# Editing an antibody against a Streptomyces anti-sigma factor antagonist

The surface that this antibody Fv covered on its target, a Streptomyces anti-sigma factor antagonist, had two characters. One part was a loop rich in acidic side chains. Beside it, helices presented mostly nonpolar and small polar groups. All structures and binding outcomes here came from computation, and none was measured.

Target sequence: MSPSYAHAHTYRTRTCTVVEFHGEVDLDGIVEIGRQLDLATAPAAPAVVIDLSPATFVDCSGLSLLCRARRRVGERGGRLRLVCADRRVLRTLRASGLIDAFAPVPTVGEALGGLGPES

Starting antibody: VH: EVQLVESGGGLVKPGGSLRLSCAASGFTFDYYKDHWVRQAPGKGLEWVSSILWDGLFIYYADSVKGRFTISRDNSGNSLFLQMNSLRVEDTAVYYCARRAYRYVGDGTTSFSFNWGQGTLVTVSS VL: QSVLTQTPSASGTPGQRVTISCSGSRSNIGGLRVYWFQQFPGAAPQLLIYRASERASGVPARFSGSKSDTSASLAISGLRSEDEAHYYCAAWDSSLNRLVFGGGTKVTVL

Predicted complex (target, then binder):
Amino acid sequence: MSPSYAHAHTYRTRTCTVVEFHGEVDLDGIVEIGRQLDLATAPAAPAVVIDLSPATFVDCSGLSLLCRARRRVGERGGRLRLVCADRRVLRTLRASGLIDAFAPVPTVGEALGGLGPES
Amino acid sequence: EVQLVESGGGLVKPGGSLRLSCAASGFTFDYYKDHWVRQAPGKGLEWVSSILWDGLFIYYADSVKGRFTISRDNSGNSLFLQMNSLRVEDTAVYYCARRAYRYVGDGTTSFSFNWGQGTLVTVSS
Amino acid sequence: QSVLTQTPSASGTPGQRVTISCSGSRSNIGGLRVYWFQQFPGAAPQLLIYRASERASGVPARFSGSKSDTSASLAISGLRSEDEAHYYCAAWDSSLNRLVFGGGTKVTVL
Repeated sequence: MSPSYAHAHTYRTRTCTVVEFHGEVDLDGIVEIGRQLDLATAPAAPAVVIDLSPATFVDCSGLSLLCRARRRVGERGGRLRLVCADRRVLRTLRASGLIDAFAPVPTVGEALGGLGPES
Repeated sequence: EVQLVESGGGLVKPGGSLRLSCAASGFTFDYYKDHWVRQAPGKGLEWVSSILWDGLFIYYADSVKGRFTISRDNSGNSLFLQMNSLRVEDTAVYYCARRAYRYVGDGTTSFSFNWGQGTLVTVSS
Repeated sequence: QSVLTQTPSASGTPGQRVTISCSGSRSNIGGLRVYWFQQFPGAAPQLLIYRASERASGVPARFSGSKSDTSASLAISGLRSEDEAHYYCAAWDSSLNRLVFGGGTKVTVL
């Protein structure tokens, strides 16, 4: 059976929208994931968590979508957090000078705590 | 029709410079990854450099790092390779290639990986 | 040296099946970014197979691709004289962050 094709799964918490990346994320999946990210970042003051944990691979194409989402959130006065523990994705972020901009955390729980403690 | 056309090749002495261009036409994709790939006479394909559509991710082969610079214009219609400090072993046909992906509007997707015709670079005394 | 290792040559008579192998690693062949290119003498390469097994538009069904975690295979069934060409496997390597090529396989039709 082929590796999982890339897709996004979006859900809301009380405080934010979570966009999960699934499968092998590259150019092949970029249009659908980009569409869901654009929807999640469209509101005023969006609160968004991008969760890379379900992805088995994320290349530079996927990382460029993160940059687009970060730019859109900044323009709208929102907040963005990135969940990533995969050493290869972290290496690419670091080599590209993006690690400090995203300040990724290893779990969704840590990302949600960073966006706001209200319950 | 999707087309990639290279230009700028020629004969140059070791230590010299050339700037290669690749004109892209017929593309309606927002997302693509561009490559320069070279082929020495009678040899296989050798990857040289890649650049993403937004210019944020750029990669070079170890053999050209520090000497070659890949770039693109903002429209994505032109791809460039600035080659400095050329060596005899850089002699090759240089191809540009574009991997692109498009949603075609009926729930299906279109994949392309197109190549130009190549431009010959000869480095010799 | 090529990151991907290909059989250097293969041959067959018209109508036979020819198989070309390409060995790599989990960081390249192990993913979905595996390609096969066909190159005729004096011409640019052309995409034949992507995602290791998907035929590009216009490619005859007699071409097929498959892979494991570390190797890829291209099969040409019903070999025809116009299939005489060089065939290159390629992949994006997630550890090296680069496109990697095999050394190529020359297919000869006897």

Residues are numbered sequentially along each chain, without an antibody numbering scheme. At the start, VH Arg99, VL Arg33 and VL Arg51 faced the target's acidic loop (Glu24, Asp26 and Asp28), while CDR-H2 lay along the target helix spanning Cys60 to Cys67. Each candidate was built on and compared with the working design, the best one so far.

## VH F111H and VL R51S

VH Phe111 had rested against target Asp28, while VL Arg51 had formed a salt bridge with that aspartate and touched target Tyr5. The paired change decreased predicted affinity and was dropped. The candidate could not be placed reliably on the target. Disturbing two partners of Asp28 may have been costly, but neither edit was isolated.

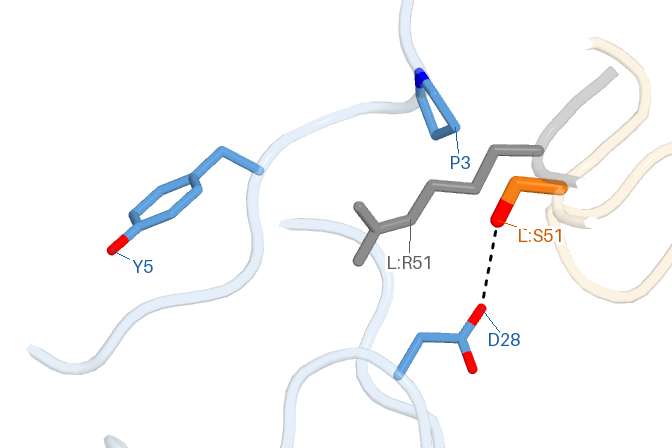
VL R51S is shown with the old side chain in gray, the new one in orange, and target Pro3, Tyr5 and Asp28 in blue. Throughout, dashed lines are the polar contacts of just the one model drawn; only those that persist from model to model count as bonds in the text.

## VH Y103E

VH Tyr103, in CDR-H3, had only grazed target Val31 and Arg35. After Y103E, predicted affinity was higher, and the edit was kept. The glutamate made no consistent contact, so contacts did not explain the gain, though longer-range attraction to Arg35 was plausible.

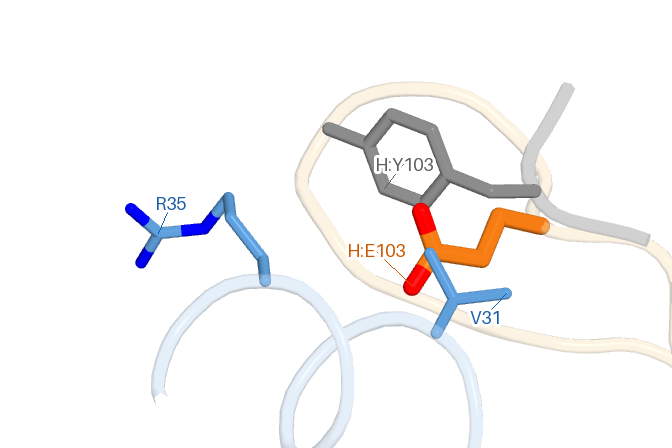
VH Y103E is shown beside target Val31 and Arg35.

## VH Y32H and VL N97F

VH Tyr32 had brushed target Leu27, and VL Asn97 in CDR-L3 had lacked a regular partner. This variant improved predicted binding, and both edits joined the working design. VH His32 still only brushed Leu27, whereas VL Phe97 settled against target Thr92 and Ala95. The added nonpolar contact was the likelier explanation, although the edits were not tested separately.

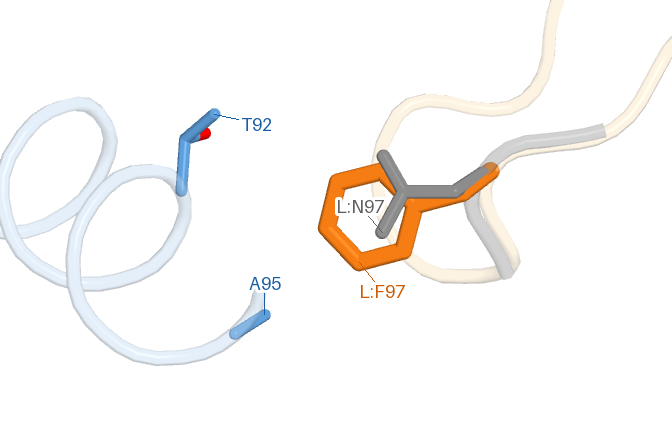
VL N97F is shown with target Thr92 and Ala95.

## VH F57N and VH Y59K

In CDR-H2, VH Phe57 had nestled among target Cys60, Leu63, Ser64 and Leu98, with VH Tyr59 just reaching Cys60. The two changes sharply decreased predicted affinity and were discarded. No dependable complex emerged. A small, polar asparagine would probably cover this greasy patch poorly, though the lysine may also have contributed.

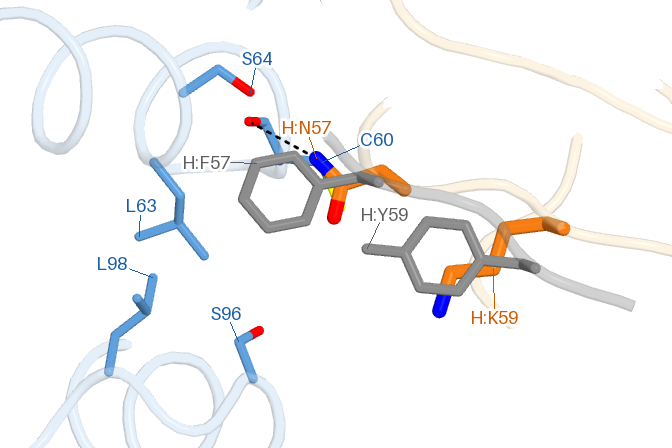
VH F57N and Y59K are shown with target Cys60, Leu63, Ser64, Ser96 and Leu98.

## VL E54K

VL Glu54, in CDR-L2, had made no lasting target contact. After this charge reversal, computed affinity was far lower, so the glutamate stayed. The lysine found no steady partner either, and VH Phe57 gained contact with target Ser96. Neither observation explained the loss.

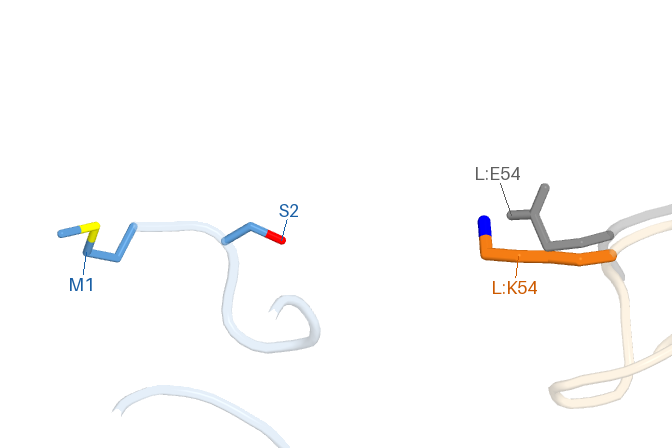
VL E54K is shown with target Met1 and Ser2.

## VH R99T and VH E103P

In CDR-H3, VH Arg99 had formed salt bridges with target Asp26 and Asp28 and leaned on Leu27, while VH Glu103 by now touched target Val31. The variant did essentially nothing to predicted binding and was not adopted. VH Thr99 only skimmed Leu27, VH Pro103 had no stable partner, and VH Lys33 gained packing against Leu27. That packing may have offset the lost bridges, whose net value can be modest because charged groups must shed water to pair.

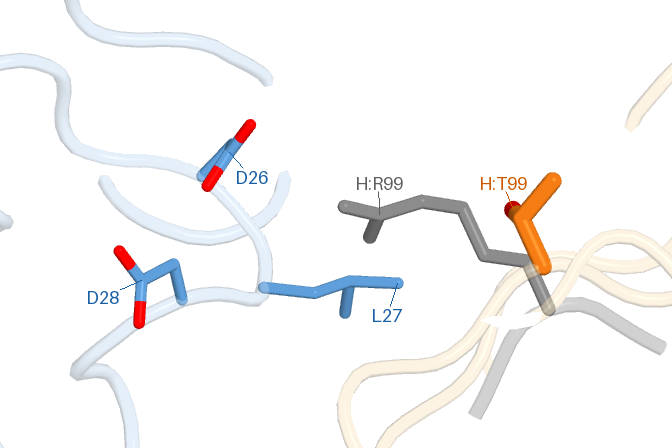
VH R99T is shown with target Asp26, Leu27 and Asp28.

## VH F57L and VL R51F

VH Phe57 had covered the patch around target Leu63 and Leu98, and VL Arg51 had paired with target Asp28. Together the edits greatly decreased predicted affinity, and neither was kept. The candidate's position on the target was uncertain. Leucine preserved hydrophobicity but lacked the broad ring, while phenylalanine offered the aspartate no polar partner, so either could have mattered.

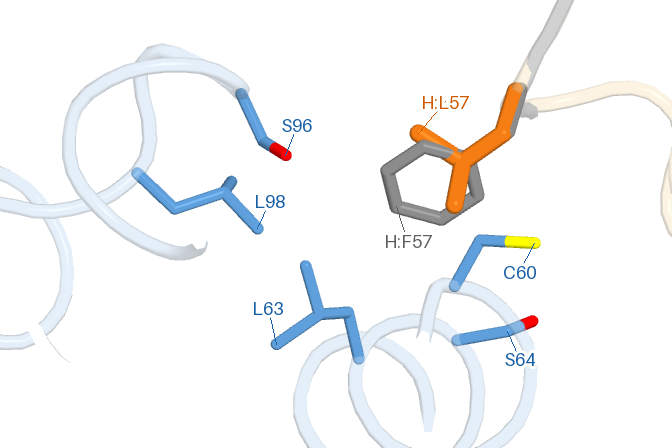
VH F57L is overlaid on the earlier design's pose, with target Cys60, Leu63, Ser64, Ser96 and Leu98.

## VH F57T and VL R33M

Here threonine replaced the same VH ring. Methionine replaced VL Arg33 in CDR-L1, which had bridged to target Glu24 and Asp26 and lain against the target's own Phe57. After these edits, expected affinity was much lower, and the working design stood. No trustworthy pose was found, perhaps because both nonpolar packing and charge pairing had been weakened.

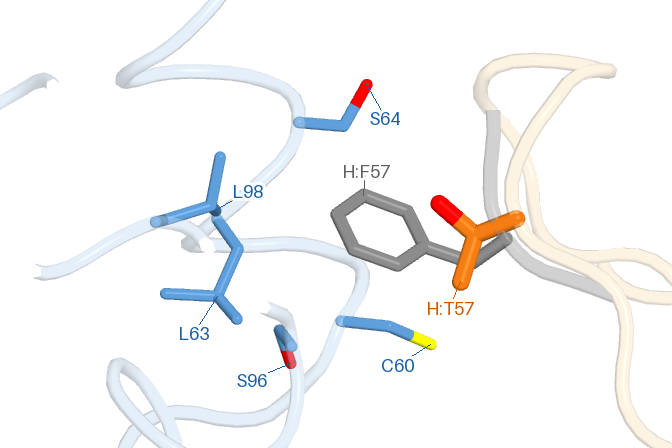
VH F57T is overlaid on the earlier design's pose, with target Cys60, Leu63, Ser64, Ser96 and Leu98.

## VH K33R, VH R99G and VL L32F

VH Lys33 had paired with target Asp59, VH Arg99 had engaged target Asp26, Leu27 and Asp28, and VL Leu32 had touched target Glu24. This variant severely reduced predicted binding and was set aside. Its contacts could not be assigned with confidence. Glycine may have loosened CDR-H3, or the two larger side chains may have crowded the interface.

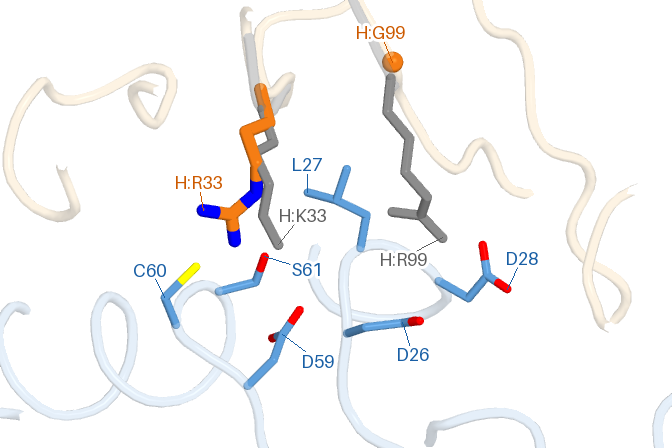
VH K33R and R99G are overlaid on the earlier design's pose, with target Asp26 to Asp28 and Asp59 to Ser61.

## VH K33Q

This CDR-H1 edit replaced the lysine that had bridged to target Asp59 with neutral glutamine. The change strongly decreased predicted affinity, and the candidate was dropped. VH Gln33 scarcely reached target Leu27 and Cys60. VH Arg99 traded its bridge with target Asp28 for one with Asp59, and VL Arg33 lost its bridges to target Glu24 and Asp26. In this setting, removing one charge apparently unsettled a wider network.

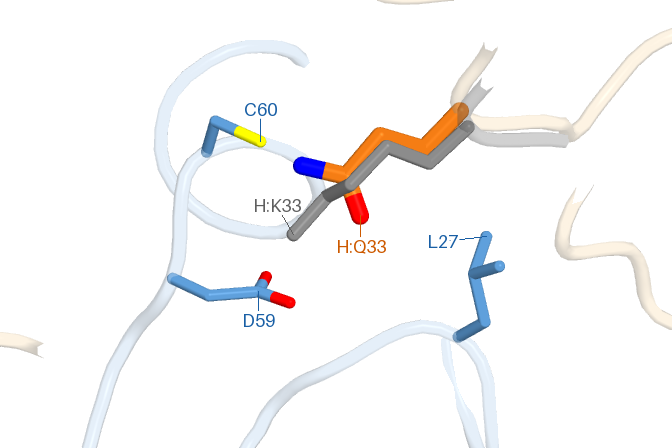
VH K33Q is shown with target Leu27, Asp59 and Cys60.

## VH K33Q, VH Y101G and VL R51H

VH Lys33 had paired with target Asp59, VH Tyr101 had covered target Leu27, Asp28 and Val31, and VL Arg51 had bridged to Asp28. After the three edits, predicted affinity was higher, and all were carried forward.

VH Gln33 and Gly101 made only glancing contacts, while VL His51 hydrogen-bonded to target Asp28. Elsewhere, VH Arg102 gained a backbone-to-backbone hydrogen bond with target Leu27 and pressed against Asp28, and VH Phe29 met target Val31. Glycine may have let CDR-H3 settle closer, though no edit could be credited alone. K33Q, so costly by itself, was evidently tolerated in this company.

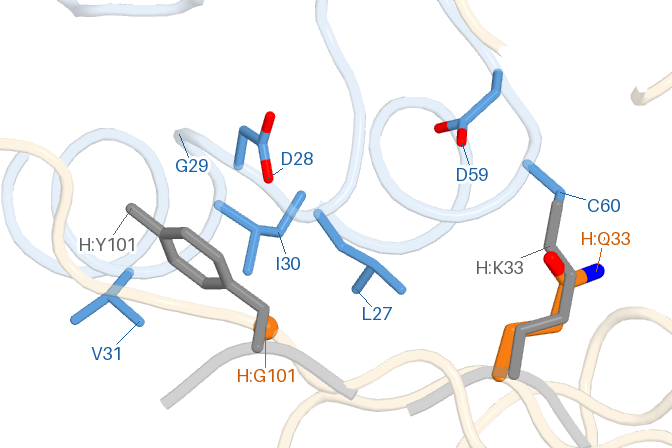
VH Y101G and K33Q are shown with target Leu27 to Val31, Asp59 and Cys60.

## VH R99G

In the new working design, VH Arg99 had touched target Leu27 and bridged to Asp28. The glycine variant greatly reduced modelled binding, so arginine remained. VH Gly99 hardly met Leu27, and although VH Phe111 gained contact there, the VH Arg102 backbone bond disappeared. VH Phe29 also left target Val31, and VH Leu52 left target Ser61. Since threonine had been tolerated in an earlier combination, lost support for the loop may have mattered more than lost charge.

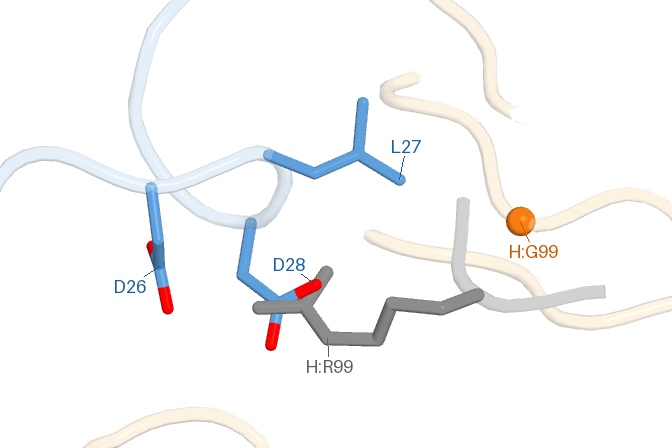
VH R99G is shown with target Asp26, Leu27 and Asp28.

## VL G31R and VL E54K

Neither VL Gly31, in CDR-L1, nor VL Glu54 had consistently touched the target. After both edits, predicted affinity was far lower, and they were discarded. VL Arg31 bridged to target Glu24 and met target Phe57, but sat near the like charge of target Arg88. VL Lys54 grazed target Tyr5. The pose shifted, adding some packing but costing VH Phe29 and Arg102 their recently gained contacts. Repulsion may have contributed, although E54K alone had already produced a large predicted loss.

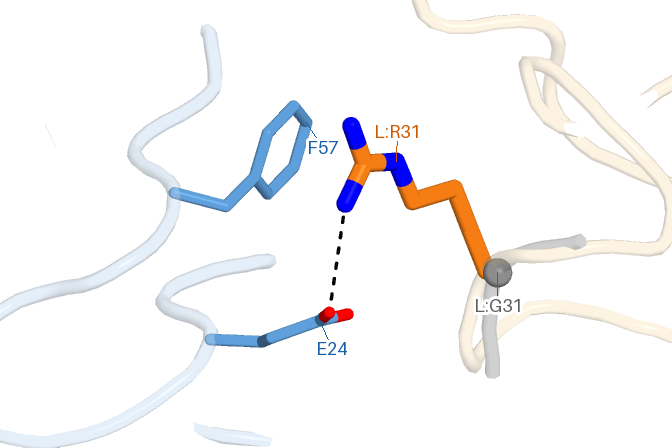
VL G31R is shown with target Glu24 and Phe57, with the old binder overlaid on the new pose.

## VH L52I, VL G31R and VL E54K

The same two VL edits were joined by one at VH Leu52, which had lain against target Cys60 and Ser61. The combined change steeply decreased predicted affinity and was not kept. No reliable structure resulted. The VL pair could have accounted for the loss, leaving the effect of isoleucine's different branching unknown.

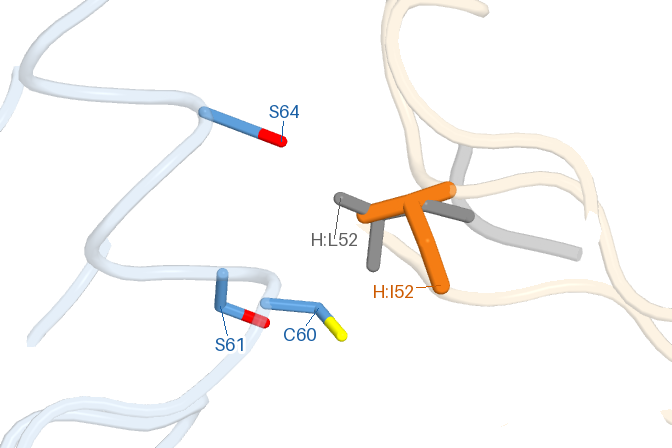
VH L52I is shown with target Cys60, Ser61 and Ser64.

## The resulting design

The best design carried VH Y32H, K33Q, Y101G and Y103E with VL R51H and N97F, and was predicted to bind far better than the starting antibody.

Final antibody: VH: EVQLVESGGGLVKPGGSLRLSCAASGFTFDYHQDHWVRQAPGKGLEWVSSILWDGLFIYYADSVKGRFTISRDNSGNSLFLQMNSLRVEDTAVYYCARRAGREVGDGTTSFSFNWGQGTLVTVSS VL: QSVLTQTPSASGTPGQRVTISCSGSRSNIGGLRVYWFQQFPGAAPQLLIYHASERASGVPARFSGSKSDTSASLAISGLRSEDEAHYYCAAWDSSLFRLVFGGGTKVTVL

In its confidently modelled interface, VH Glu103 formed a salt bridge with target Arg35, VH Arg102 formed one with target Asp28, and VH Val104 rested against target Tyr5 and Asp28.

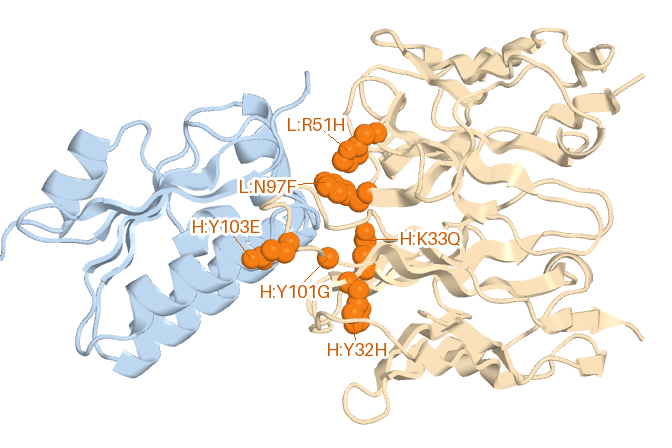
The whole final complex is shown with the target in pale blue, the binder in pale orange, and side chains that differ from the start as orange spheres.

## What this target wanted

At the target's acidic loop, the predictions favored positive or hydrogen-bonding partners: VL Arg33 for Glu24 and Asp26, and VH Arg99, VH Arg102 and VL His51 for Asp28. They also favored a CDR-H3 able to bond with the backbone of target Leu27, possibly helped by VH Gly101.

On the helices, they favored broad nonpolar side chains: VH Trp53 and Phe57 around target Ser64, and probably VL Phe97 against target Thr92 and Ala95. Acidic residues had a place too, with VH Asp54 hydrogen-bonding to target Ser64 and VH Glu103 facing target Arg35.

The predictions argued against glycine at VH position 99, lysine at VL position 54, and VH K33Q on its own. Every candidate that replaced VH Phe57 also fared far worse, although each carried a second edit, so keeping that ring was the safer choice.